Minibinder mutants against RuvC

The target is the bacterial crossover junction endodeoxyribonuclease RuvC.

Target sequence: MRVLAFDPGFERLGIAIVEKVGGKEVLLHSECVRTSAKLTFPQRLAELGVAVQATIDAWQPGCVAVESVFFEKNAKTAMDVAAVRGMLLYIASSVGLPAHEYTPLQVKVAITGYGKSDKAAIAAMIPRLVTIPEKKRLDDEMDAIAVGLTCLASNKFI

Starting binder sequence: HEELSEEERRKIAERILEKAEKALESDELDEDAAAELTELIFEYAGEDEDLFRELMQIARFVVVNPGKADKEEVLERFKAVLAR

Predicted complex (target, then binder):
């Protein structure tokens, strides 16, 4: 099964494609999408949506995984993230893809075993769980990979 | 860096099965069981990356699916991997 996973953010949208093939988890694609700060909010949201649809078209995933909402002290940032999450869920539903949500706690425990692990601990564990090319990745990209691996873990073996 | 004796490996495998069963009986995410499983899997697998990944896949399935995973099926899968 192939999962399209997101670390939702308005300034930085983390995207990952992960797949379980023959019991092995593989990373097929990851990126961090950004848009021009010169664009209006609706224009930037539309560009993120175009990138998401292009990713769906290129990789043909069987489902979508998104990190669920938690506390965000900055109300404006929380509203921007909520808008991106709404867009992602809308796109998935509109093309018939089931969407799954995971809390930050679920992701941390699924990747590292520890609910209080930080982003560095998650990033260090990912190469132990799946073979990925050595290269520098943004935290948002690594977080999307982690969400995808958590979704793969939620499915039955084989 | 010390290699485990056969008896030590068997004892760790038994603890893995015990913690997995405990986690499978919970309706909620059991953070203590998840941490203990992860530590035991690190100890059992050592530097065997394939074994580590196989055991961690089962452990992650248990952790993400509180109250939903088939206990007998999961324990059989752990036993199969631990027996190799």
């Amino acid at each position: 099964m192939r999962v399209l996973a997101f670390d939702p953010g308005f300034e930085r949208l983390g995207i990952a494609i992960v797949e379980k093939v023959g019991g092995k988890e593989v990373l097929l694609h990851s990126e961090c999408v950004r848009t021009s700060a010169k664009l209006t909010f609706p224009q930037r949201l539309a560009e993120l949506g175009v990138a998401v649809q292009a990713t769906i078209d290129a990789w043909q995933p069987g489902c979508v995984a998104v990190e669920s909402v938690f506390f965000e002290k900055n109300a404006k940032t929380a509203m921007d993230v909520a808008a991106v999450r709404g867009m992602l869920l809308y796109i998935a539903s509109s093309v018939g893809l089931p969407a799954h949500e995971y809390t930050p706690l679920q992701v941390k425990v699924a990747i590292t075993g520890y609910g209080k692990s930080d982003k560095a601990a998650i990033a260090a564990m990912i190469p132990r769980l799946v073979t990925i090319p050595e290269k520098k990745r943004l935290d948002d990209e690594m977080d999307a990979i982690a969400v995808g691996l958590t979704c793969l873990a939620s499915n039955k073996f084989i | 860096h010390e290699e485990l004796s056969e008896e030590e490996r068997r004892k760790i495998a038994e603890r893995i099965l015990e913690k997995a069963e405990k986690a499978l009986e919970s309706d909620e995410l059991d953070e203590d069981a998840a941490a203990e499983l992860t530590e035991l899997i690190f100890e059992y697998a050592g530097e065997d990356e394939d074994l580590f990944r196989e055991l961690m896949q089962i452990a992650r399935f248990v952790v993400v699916n509180p109250g939903k995973a088939d206990k007998e099926e999961v324990l059989e899968r752990f036993k199969a991997v631990l027996a190799r």

All structures and binding effects described here are computed, and none has been measured.

The binder mutant p.Ala35Gly + p.Asn65Asp is predicted to be strongly deleterious. In the parent, Ala35 lies against target Tyr114 and hydrogen-bonds backbone to backbone with Gly113, while Asn65 bonds to the backbone of target Ser154. The mutant cannot be placed reliably on the target. Glycine may loosen the binder's second helix, and aspartate cannot donate a side-chain hydrogen bond, but their effects cannot be separated.

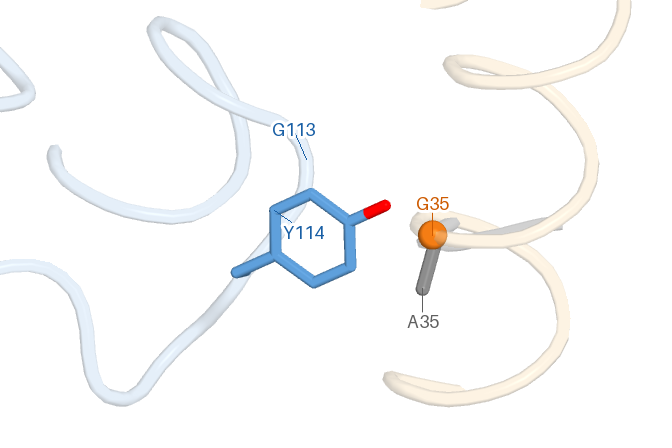
The p.Ala35Gly change near target Gly113 and Tyr114, with the old side chain in gray, the new one in orange and target residues in blue. Dashes in these pictures mark polar contacts in a single prediction; only those that persist from model to model count as bonds in the text.

With p.Phe42His + p.Arg53Gly, computed binding goes down. Binder Phe42 rests on target Met125 and Arg128, and Arg53 runs along the target from Pro127 to Thr131, hydrogen-bonding to its backbone and to Thr131. Histidine and glycine only graze this surface, so lost packing and lost hydrogen bonds may both contribute.

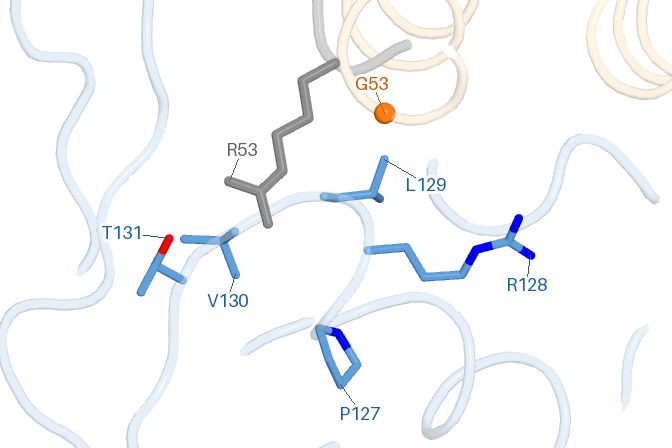
The p.Arg53Gly change beside target residues Pro127 to Thr131.

The pair p.Ala35Tyr + p.Arg53Gln is predicted to be neutral. Binder Tyr35 keeps alanine's contacts with target Gly113 and Tyr114. Gln53 reaches less of the target than arginine, but still bonds to the Arg128 backbone and touches Leu129, which suggests that a shorter polar side chain can serve here.

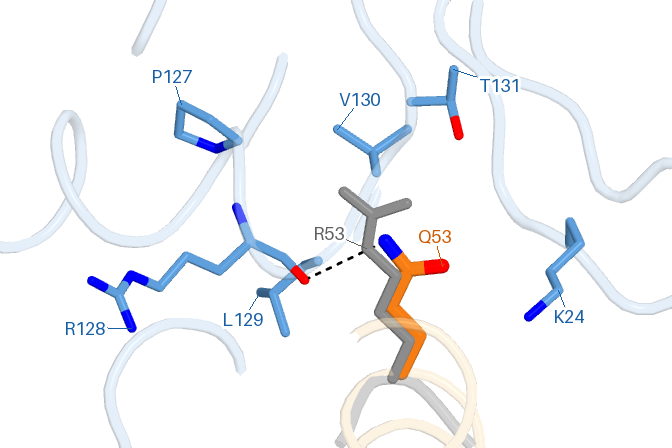
The p.Arg53Gln change with target Lys24 and Pro127 to Thr131.

The mutant p.Ala35Pro + p.Phe61Tyr comes out ahead in the prediction and becomes the parent. Binder Tyr61 keeps phenylalanine's packing on target Ser154, Asn155 and Lys156 and adds Phe157. Pro35, which has no backbone NH, gives up the bond to target Gly113 but stays against Tyr114. Nearby, binder Glu31 gains a backbone bond to target Gly115 and contact with Lys116. The benefit could come from wider aromatic packing, from proline settling the neighbouring binder loop, or from both.

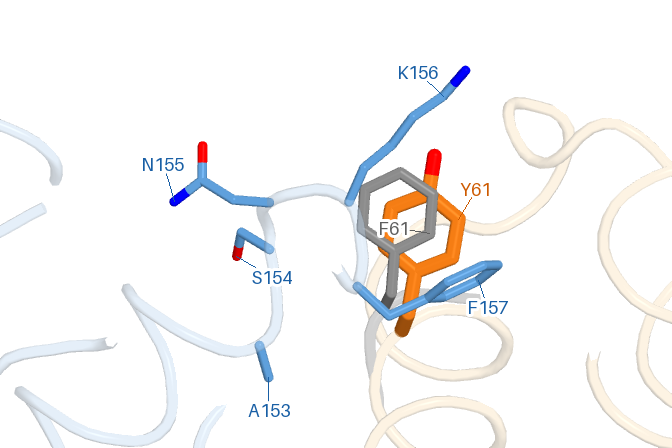
The p.Phe61Tyr change beside target residues Ala153 to Phe157.

Next, p.Glu73Ile + p.Arg77Thr scores below the parent in predicted binding. Binder Glu73 forms a salt bridge with target Lys156, which uncharged isoleucine cannot replace. Thr77 still touches target Phe157, as arginine does, so the missing charge pair is the likelier cause.

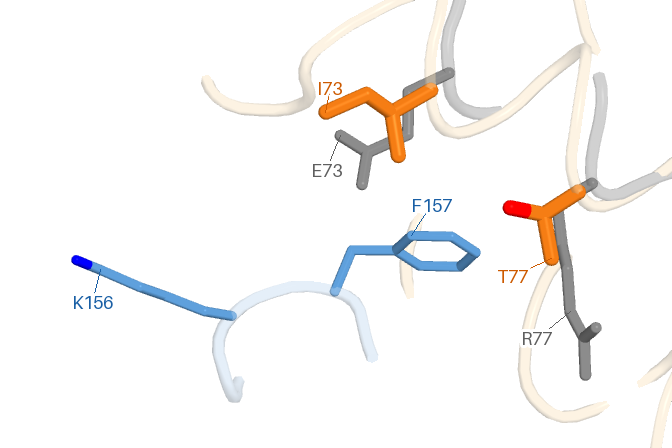
The p.Glu73Ile and p.Arg77Thr changes near target Lys156 and Phe157.

Computed binding falls for p.Leu29Ile + p.Glu31Val. Binder Leu29 covers Leu105, Gln106 and Val109 on a target helix, whereas isoleucine reaches only Val109. Val31 touches target Gly115 but loses glutamate's backbone bond to it and the packing on Leu105 and Lys116. This binder loop appears to sit less snugly with the two β-branched residues.

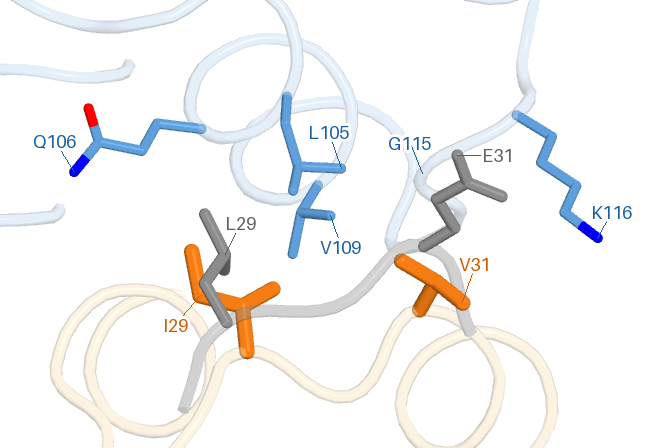
The p.Leu29Ile and p.Glu31Val changes with target Leu105, Gln106, Val109, Gly115 and Lys116.

The mutant p.Glu31Ile + p.Tyr61Glu comes out far behind in the prediction. Binder Ile31 keeps the packing on target Leu105 and Lys116 but lacks the backbone bond to Gly115. Glu61 gains a salt bridge with target Lys20, yet leaves Ser154, Asn155 and Phe157. The new charge pair seems poor compensation for the lost ring and backbone bond.

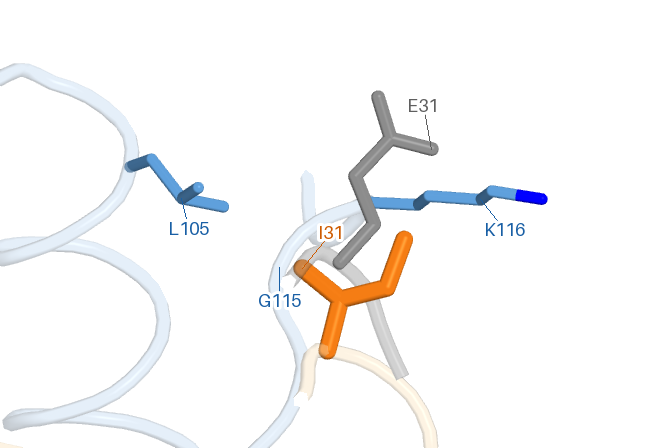
The p.Glu31Ile change with target Leu105, Gly115 and Lys116.

The combination p.Glu31Tyr + p.Asp32Trp is predicted to be deleterious. Binder Tyr31 preserves the bond to target Gly115 and the packing on Leu105, though not on Lys116. Asp32 only brushes target Tyr114 and Lys116, and tryptophan finds no lasting partner. A large hydrophobic ring with nothing to cover may be a liability.

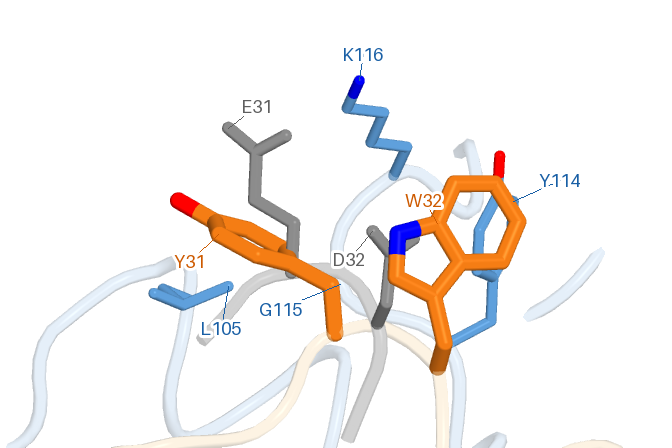
The p.Glu31Tyr and p.Asp32Trp changes near target Leu105, Tyr114, Gly115 and Lys116.

For p.Tyr61Leu + p.Val64Ile, computed binding drops sharply. Binder Leu61 gives up tyrosine's packing along target Ser154 to Phe157 and only skims Ala153. Ile64 keeps valine's contacts with target Ala110 and Ala153, and trades Ser154 for Gln106 and Thr150. Since position 64 stays well packed, the missing ring is the stronger suspect.

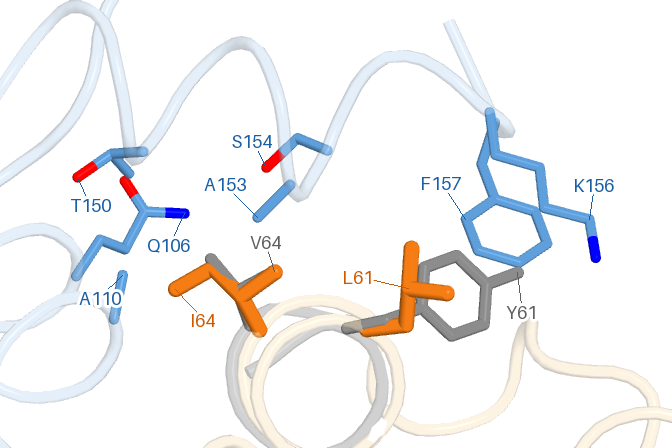
The p.Tyr61Leu and p.Val64Ile changes among target Gln106, Ala110, Thr150, Ala153, Ser154, Lys156 and Phe157.

The prediction puts p.Gln57Leu + p.Val64Leu about level with the parent. Binder Leu57 exchanges glutamine's hydrogen bond to the target Gly23 backbone for packing on Lys20, Gly23, Ala153 and Phe157. Leu64 keeps valine's partners and adds target Gln106 and Thr150. There is apparently room for a larger side chain at 64, but the extra contacts bring no net gain.

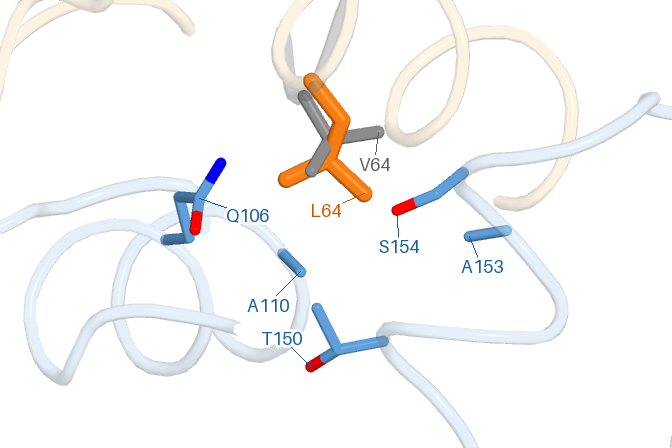
The p.Val64Leu change among target Gln106, Ala110, Thr150, Ala153 and Ser154.

The pair p.Thr38Val + p.Glu76Ala is predicted to be beneficial and is carried forward as the parent. Binder Thr38 hydrogen-bonds to the backbone of target Thr112, while valine, similar in shape but without the hydroxyl, only brushes Thr112, Gly113 and Met125. Neither glutamate nor alanine at binder position 76 has a stable target contact. These contacts do not explain the gain.

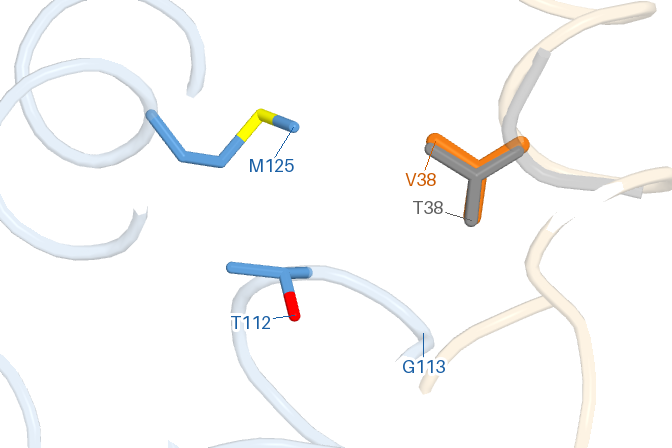
The p.Thr38Val change near target Thr112, Gly113 and Met125.

With p.Ala34Met + p.Phe42Glu, the binder comes out behind in the prediction. In this parent, Ala34 makes a backbone bond to target Gly113, and methionine keeps only the packing. Binder Glu42 forms a salt bridge with target Arg128 but loses Met125. As with histidine, a polar side chain seems a poor match for the methionine and the aliphatic stem of the arginine.

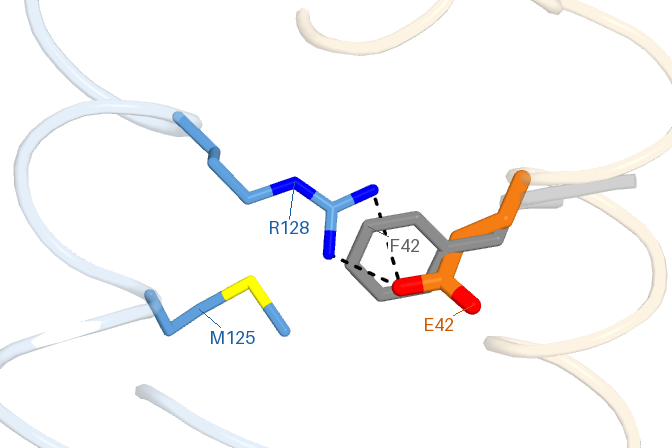
The p.Phe42Glu change beside target Met125 and Arg128.

The mutant p.Tyr61Gln + p.Val63Ile scores far below the parent in predicted binding. Binder Ile63 touches target Val109 just as valine does, but Gln61 loses the packing on Asn155, Lys156 and Phe157. Farther away, the contacts of binder Leu29 and Glu31 weaken. Glutamate, leucine and glutamine at 61 all accompany large predicted losses, which points to a need for an aromatic ring.

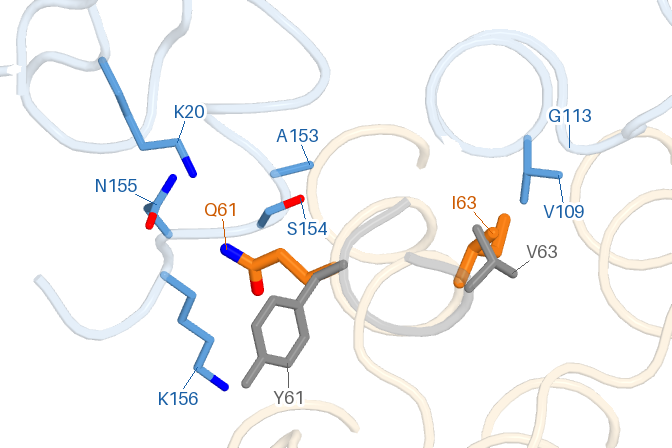
The p.Tyr61Gln and p.Val63Ile changes with target Lys20, Val109, Gly113 and Ala153 to Lys156.

Computed binding is essentially unchanged by p.Glu31Tyr + p.Val64Thr. Binder Tyr31 gives up the salt bridge that this parent makes with target Lys116, but keeps the Gly115 backbone bond and adds packing on Leu105. Thr64 stays on target Ala110 and bonds to the Ala153 backbone. Tyrosine looks tolerable at 31, so its earlier deleterious pairing may owe more to Trp32, although the parents differ.

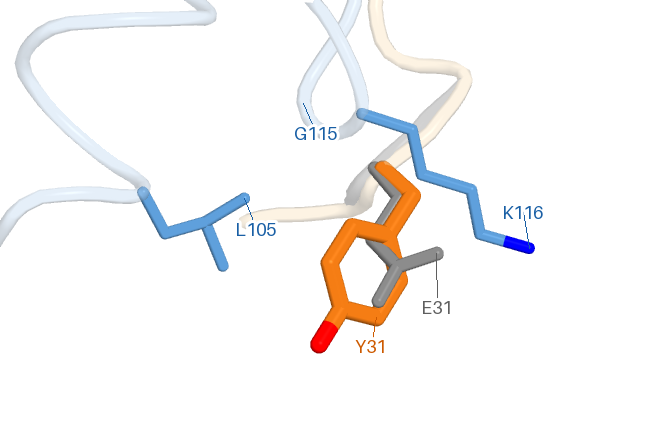
The p.Glu31Tyr change with target Leu105, Gly115 and Lys116.

A large predicted loss follows p.Glu31Leu + p.Ala34Met. Binder Leu31 touches only target Leu105, losing the Gly115 bond and the Lys116 salt bridge. Met34 reaches target Val109 but again lacks the backbone bond to Gly113. The added hydrophobic packing probably cannot make up for undoing the backbone pairing between the binder and target loops.

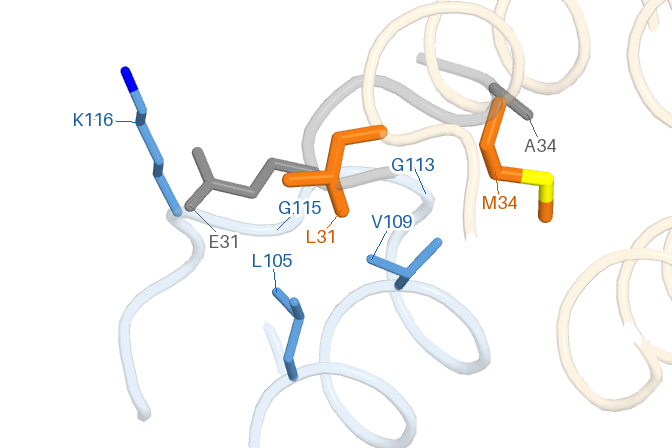
The p.Glu31Leu and p.Ala34Met changes with target Leu105, Val109, Gly113, Gly115 and Lys116.

The mutant p.Leu29Val + p.Arg77Tyr is predicted to be neutral. Binder Val29 loses target Gln106 but holds Leu105 and Val109, so β-branching is not necessarily a problem here. Tyr77 keeps arginine's contact with target Phe157 and adds Ile158. The effects may be small or may offset each other.

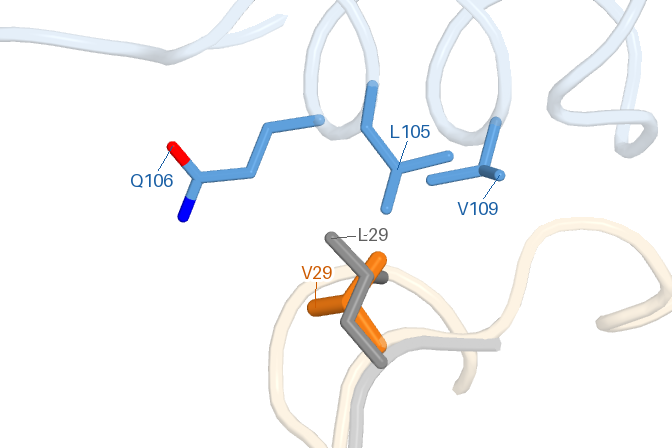
The p.Leu29Val change against target Leu105, Gln106 and Val109.

Computed binding goes down steeply with p.Asp50Glu + p.Phe52Asp. Either acid at binder position 50 makes only glancing contact with target Lys24. Asp52 forms a salt bridge with target Arg128 but loses phenylalanine's packing on Met125, and binder Phe42 slips off Met125 too. As at 42, a charge pair appears unable to replace the ring.

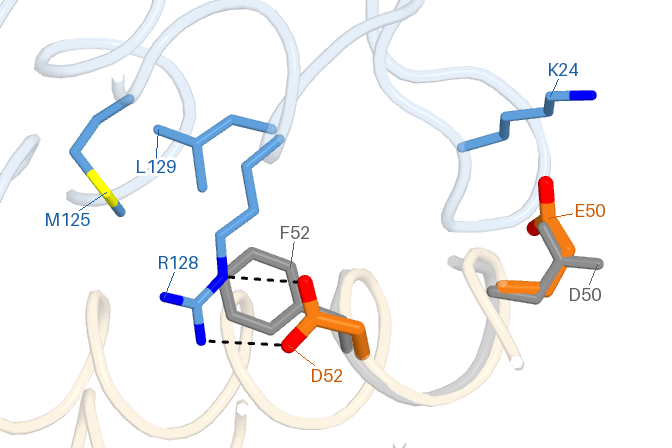
The p.Asp50Glu and p.Phe52Asp changes near target Lys24, Met125, Arg128 and Leu129.

The best design overall carries p.Ala35Pro + p.Thr38Val + p.Phe61Tyr + p.Glu76Ala. It scores far above the starting binder in predicted binding, and its interface is modelled with confidence.

Final binder sequence: HEELSEEERRKIAERILEKAEKALESDELDEDAAPELVELIFEYAGEDEDLFRELMQIARYVVVNPGKADKEEVLARFKAVLAR

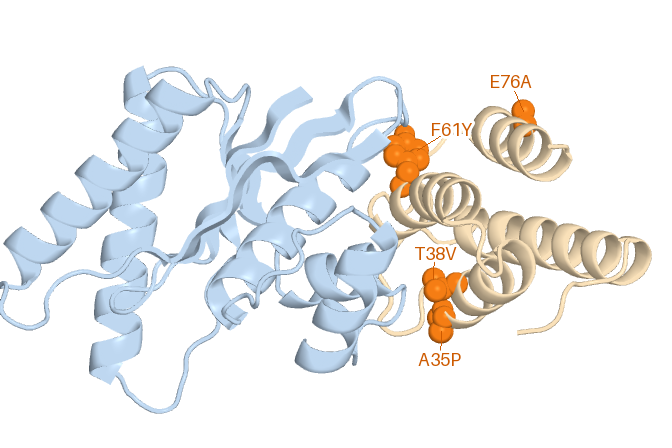
The final complex, with the target in pale blue, the binder in pale orange and the side chains that differ from the start as orange spheres.

For this target, the predictions favor aromatic side chains at three binder positions: phenylalanines at 42 and 52 over target Met125 and Arg128, and tyrosine at 61 along target Asn155 to Phe157. They also favor a binder loop that pairs its backbone with target Gly115 and Gly113, using glutamate or tyrosine at 31 and alanine at 34, followed by proline at 35. Small or medium aliphatic residues at 29, 63 and 64 suit the target surface around Leu105, Val109 and Ala110, and threonine is also tolerated at 64.

The modelled polar anchors are a long hydrogen-bond donor at binder position 53 for the backbone around target Arg128, Glu73 for target Lys156, Asn65 for the target Ser154 backbone, and Arg60, which is never varied, for target Glu25. Because changes come in pairs, these preferences are inferences. The predictions weigh against trading the aromatic rings for salt bridges, and against aliphatic residues at 31, methionine at 34, tryptophan at 32 and glycine at 35 or 53.